The target is a DRTGG domain-containing protein from Erysipelotrichaceae.

Target sequence: MRADEITGAVHAVTLHTADAGWKEKEYSAAFATDLMSDALAMIQKSPESTVLITGLCNAQVLRTAEMLDVNLVIIVRGKHLSDLDLSIADEMNISLFSTDLTMYETCGILYEKGLHGI

Starting antibody Fv, numbered sequentially along each chain: VH: QVQLVQSGGGVVQPRRSLRLSCAASGFTSGVSFMHWVRQAPGKGLEWVAVIKQRGGKKYYADSVKGRFTVSRDNSKNTLYLQMNSLRAEDTSVYYCARIEYTANPERDIYITIVTWGQGTLVTVSS VL: QPVLTQPPSASGSPGQRVTISCSGSSSILLKYEVNWYQQLPGTAPKLLIYSDNLRPSGVPDRFSGSKSGTSASLAISGLQSEDEAVYYCAALGPKSSFVPVFGGGTKLTVL

All structures here were predicted, and each outcome comes from comparing modelled interfaces rather than from measurement.

## Trial 1: Y110V and S97L

Combining heavy-chain Y110V with light-chain S97L left predicted binding about the same, so the starting design remained the baseline.

In CDR-H3, Tyr110 had lain against target Met36, Ser37, Leu40, Gln60 and Met67 and hydrogen-bonded to Thr64. The smaller valine kept no lasting contact. In CDR-L3, leucine gave up Ser97's hydrogen bonds to target Glu66, but nestled among Leu62, Arg63, Glu66, Ile88 and Met92 and made a backbone hydrogen bond to Arg63. Gains on one chain may have offset losses on the other.

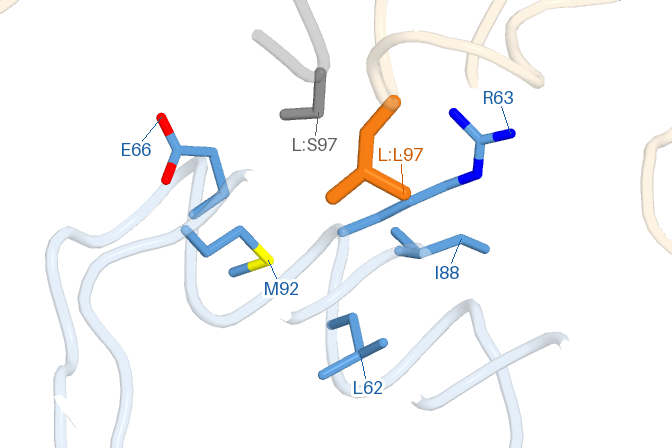
Light-chain S97L beside target Leu62, Arg63, Glu66, Ile88 and Met92, with the old side chain gray, the new one orange and target residues blue. The close-ups each come from a single predicted structure, whose polar contacts are dashed; only those that persist from model to model count as bonds in the text.

## Trial 2: A103V and R107G

With heavy-chain A103V and R107G, predicted binding was stronger, and this variant became the baseline.

Both CDR-H3 positions lost their contact with target Ser37, and Gly107 only grazed Gln60. However, the antibody shifted: heavy-chain Lys52 gained a salt bridge to target Glu66, Tyr101 reached Leu40, and Ile109 settled against Ser37. The benefit may have come from this rearrangement, since the new residues' own contacts did not explain it.

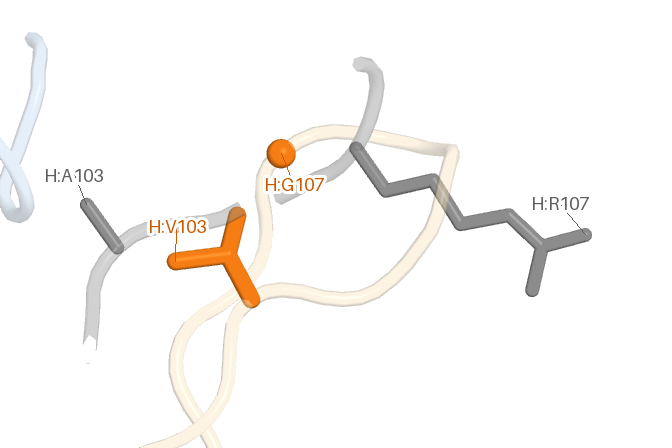
Heavy-chain A103V and R107G, with the old binder overlaid on the new pose and no target residue near enough to draw.

## Trial 3: Y101F and D108N

Heavy-chain Y101F with D108N underperformed the baseline in silico and was dropped.

Without the tyrosine hydroxyl, Phe101 still touched target Met67 but no longer Leu40. Neutral Asn108 hydrogen-bonded to target Gln60, where aspartate had simply rested. That bond apparently did not make up for the losses, which included the salt bridge from heavy-chain Lys57 to target Asp69.

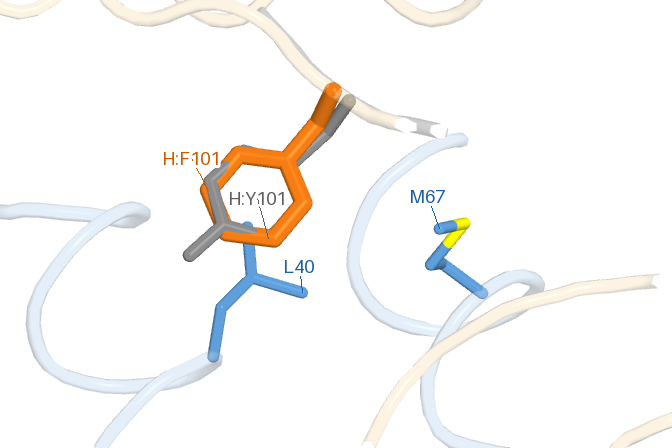
Heavy-chain Y101F with target Leu40 and Met67.

## Trial 4: I99T and D108N

Pairing heavy-chain I99T with D108N weakened predicted binding, leaving the baseline in place.

Neither isoleucine nor threonine at CDR-H3 position 99 touched the target consistently, and this time Asn108 only brushed target Gln60. Farther off, heavy-chain Ile111 lost target Arg63, and light-chain Pro94 lost Glu66 and Ile88. The substitutions may have acted indirectly, by altering how the loop sat.

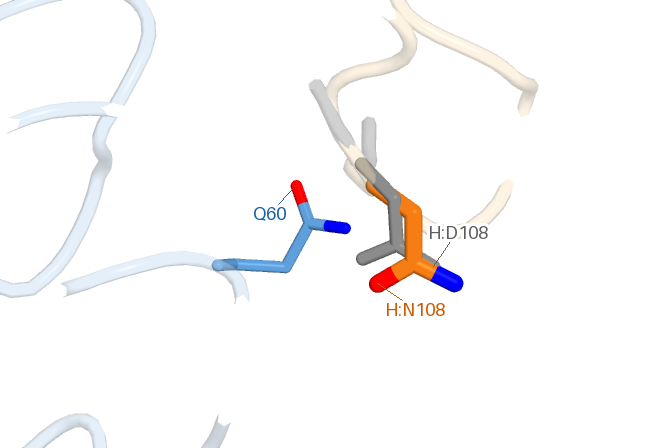
Heavy-chain D108N with target Gln60.

## Trial 5: Y101F and I111E

Predicted binding was far weaker with heavy-chain Y101F and I111E, and neither was kept.

The complex could not be modelled with confidence, so there were no new contacts to interpret. Ile111 had rested against target Arg63 and Met67. Glutamate might seem a natural partner for arginine, but burying a charge beside methionine is likely costly. Y101F had accompanied a smaller decline in trial 3, which cast suspicion on I111E without isolating it.

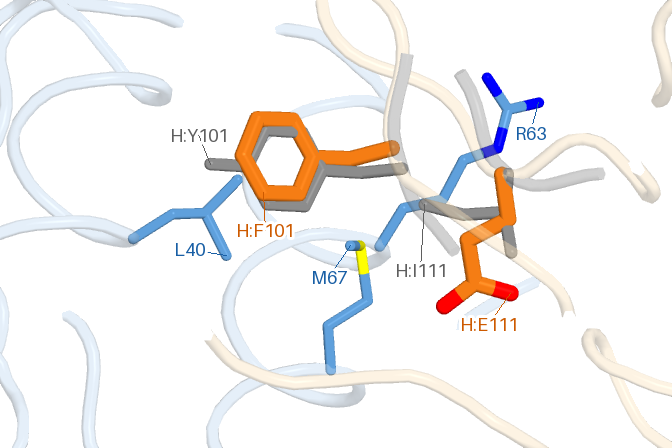
Heavy-chain Y101F and I111E with target Leu40, Arg63 and Met67.

## Trial 6: Y101W and Y32R

The variant carrying heavy-chain Y101W and light-chain Y32R underperformed in silico and was set aside.

Despite its larger ring, Trp101 lost target Leu40 and only skimmed Met67. In CDR-L1, Tyr32 had both leaned on and hydrogen-bonded to target Glu91, whereas arginine found no stable partner. A complementary charge was apparently no replacement for a well-placed ring and hydroxyl.

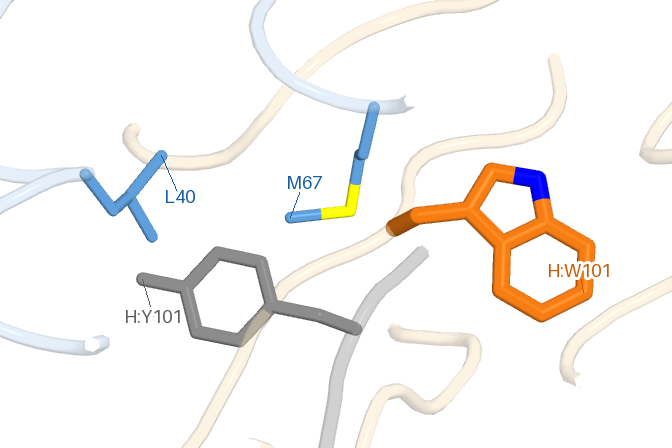
Heavy-chain Y101W with target Leu40 and Met67.

## Trial 7: R54T and F98H

Heavy-chain R54T together with light-chain F98H made predicted binding much weaker, so the baseline stood.

From CDR-H2, Arg54 had reached the backbone of target Ile43 with a hydrogen bond, which the short threonine did not make. In CDR-L3, Phe98 had covered target Arg63, Glu66 and Met67, while the more polar histidine hardly met Glu66. The pose moved too. Lost reach and lost nonpolar surface could each have contributed.

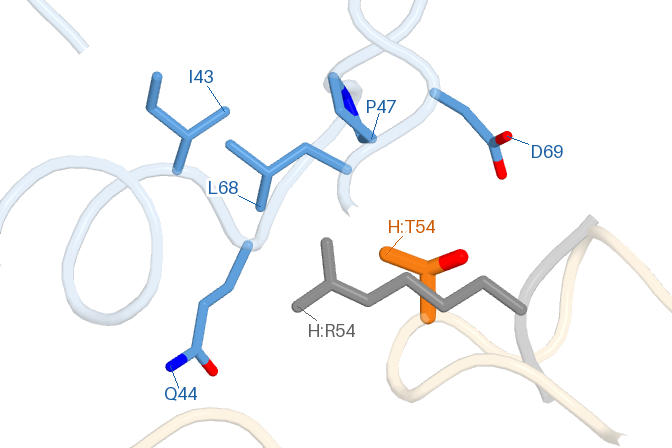
Heavy-chain R54T with target Ile43, Gln44, Pro47, Leu68 and Asp69.

## Trial 8: Y110K and Y32K

Two lysine substitutions, heavy-chain Y110K and light-chain Y32K, badly underperformed in silico and were discarded.

Tyr110 no longer had a steady target contact in this baseline, and lysine added none. Lys32, like arginine before it, failed to hold target Glu91. The antibody moved, and heavy-chain Lys52 and Lys57 lost their respective salt bridges to target Glu66 and Asp69. Tyr110 may have been supporting the loop's shape, though its role could not be separated from that of Tyr32.

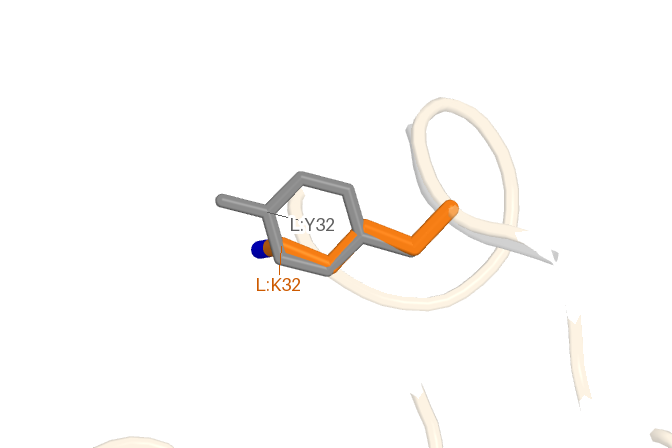
Light-chain Y32K, with the old binder overlaid on the new pose and no target residue within drawing range.

## Trial 9: F33I and G107R

Heavy-chain F33I plus G107R outperformed the baseline in silico and replaced it.

In CDR-H1, isoleucine kept the contact that phenylalanine had made with target Met67, suggesting that an aromatic ring was unnecessary there. G107R restored the original arginine, which now lay against target Leu35, a contact glycine had lacked. Either change could have helped. Heavy-chain Val103 was carried forward from trial 2.

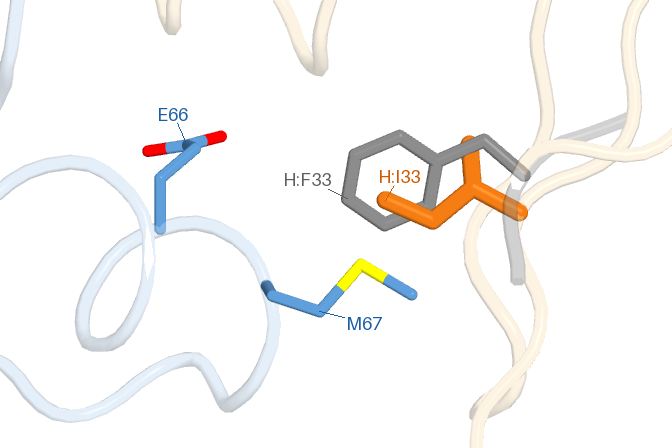
Heavy-chain F33I with target Glu66 and Met67.

## Trial 10: K52T and K95N

Predicted binding fell sharply with heavy-chain K52T and light-chain K95N, and the new baseline held.

From CDR-H2, Lys52 had formed salt bridges to target Glu66 and Asp69 and a hydrogen bond to the Glu66 backbone. Short, neutral threonine kept none of these. In CDR-L3, Asn95 scarcely reached target Glu91, against which lysine had rested. The pose shifted, plausibly because both substitutions removed positive charge facing acidic residues.

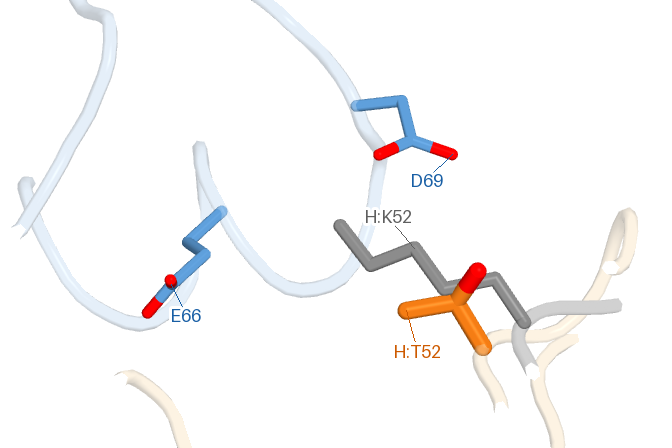
Heavy-chain K52T with target Glu66 and Asp69.

## Trial 11: I109V and S97V

Heavy-chain I109V and light-chain S97V gave weaker predicted binding and were not retained.

Val109 preserved most of isoleucine's contacts, including target Met36, Leu40 and the backbone hydrogen bond to Gln60, but lost Ser37. Val97 surrendered serine's hydrogen bonds to target Glu66. Unlike leucine in trial 1, it gained no nonpolar contacts in exchange, perhaps because it was too short.

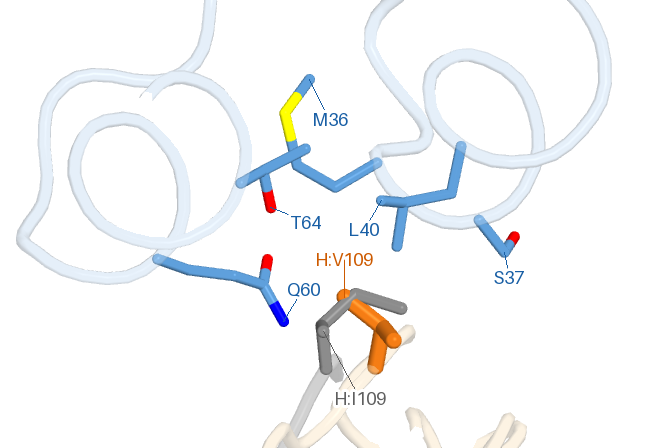
Heavy-chain I109V with target Met36, Ser37, Leu40, Gln60 and Thr64.

## Trial 12: V31A and K52E

With heavy-chain V31A and K52E, the design fell far behind in silico, and the baseline was unchanged.

Trimming Val31 in CDR-H1 to alanine removed its contact with target Met67. Glu52 lost lysine's salt bridges and put a negative charge near target Asp69, where repulsion would be expected. Together with trial 10, this suggested a need for positive charge at position 52, although neither trial changed it alone.

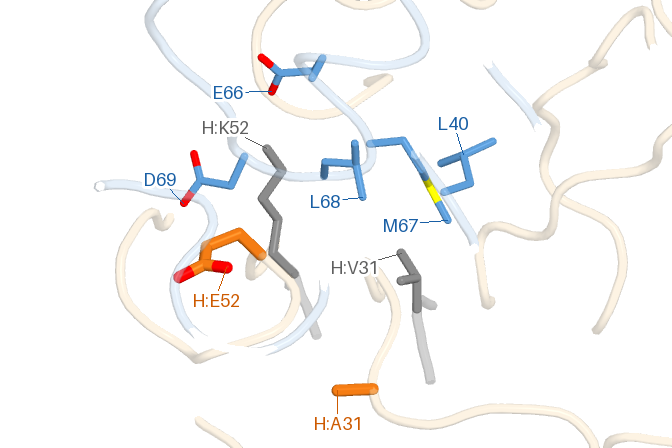
Heavy-chain K52E and V31A with target Leu40, Glu66, Met67, Leu68 and Asp69.

## Trial 13: Y101F and F98A

Heavy-chain Y101F combined with light-chain F98A greatly weakened predicted binding and was rejected.

Phe101 touched target Met67 instead of Leu40. Ala98 lost all of phenylalanine's contacts with target Arg63, Glu66 and Met67, and the antibody changed position. Removing the ring probably left a gap against this helical surface, though Y101F may have shared the blame.

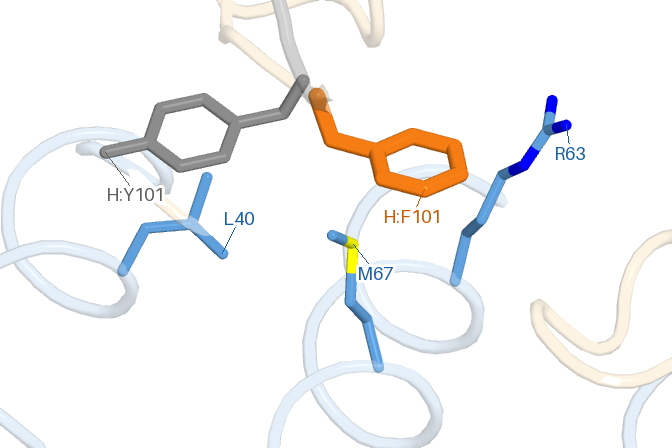
Heavy-chain Y101F with target Leu40, Arg63 and Met67.

## Trial 14: V103I and F98W

Enlarging two side chains, through heavy-chain V103I and light-chain F98W, produced far weaker predicted binding, so neither substitution was adopted.

The local contacts did not explain the drop. Ile103 added target Leu40 to valine's contact with Ser37, while Trp98 kept target Arg63 and Met67 and hydrogen-bonded to Glu66. Yet the pose shifted, and heavy-chain Ile33 lost target Met67. The extra bulk may have disturbed the wider fit.

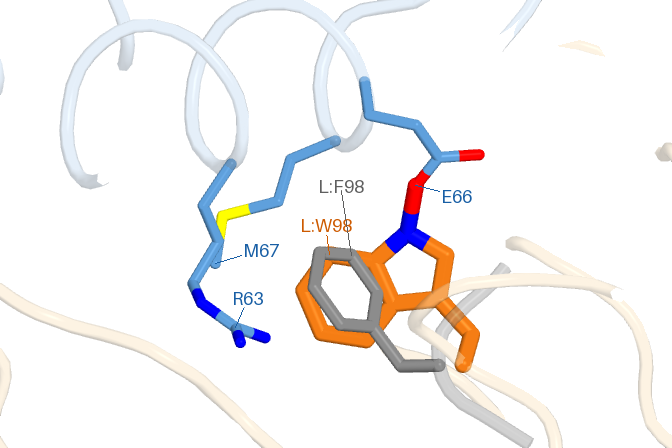
Light-chain F98W with target Arg63, Glu66 and Met67.

## The final design

The best design was that of trial 9. It had a confidently modelled interface and outperformed the start in silico, while differing from it only by heavy-chain F33I and A103V.

Final sequence: VH: QVQLVQSGGGVVQPRRSLRLSCAASGFTSGVSIMHWVRQAPGKGLEWVAVIKQRGGKKYYADSVKGRFTVSRDNSKNTLYLQMNSLRAEDTSVYYCARIEYTVNPERDIYITIVTWGQGTLVTVSS VL: QPVLTQPPSASGSPGQRVTISCSGSSSILLKYEVNWYQQLPGTAPKLLIYSDNLRPSGVPDRFSGSKSGTSASLAISGLQSEDEAVYYCAALGPKSSFVPVFGGGTKLTVL

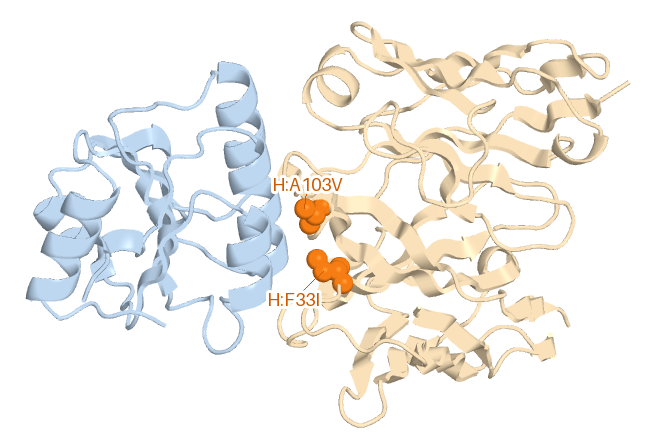
The whole final complex, with the target pale blue, the binder pale orange and side chains that differ from the start as orange spheres.

## What the predictions favor

Since substitutions came in pairs, these preferences are inferences. The predictions favor nonpolar side chains around target Met67: heavy-chain Val31, Ile33, Ile99 and Ile111, and light-chain Phe98, whose smaller, larger and more polar replacements all accompanied steep declines. Heavy-chain Tyr101, Val103 and Ile109 cover the neighboring helical patch of target Met36, Ser37 and Leu40.

The acidic side calls for long, positive side chains, with heavy-chain Lys52 between target Glu66 and Asp69 and Lys57 beside Asp69. Heavy-chain Arg54 supplies the reach to bond with the target backbone. On the light chain, Ser97 suits target Glu66, with leucine a possible alternative, and Tyr32 and Lys95 suit Glu91.

The predictions discourage negative charge at heavy-chain positions 52 and 111, other aromatics at heavy-chain 101, and a basic residue in place of light-chain Tyr32. They also caution against adding bulk for the sake of a local contact when it may unsettle the whole pose.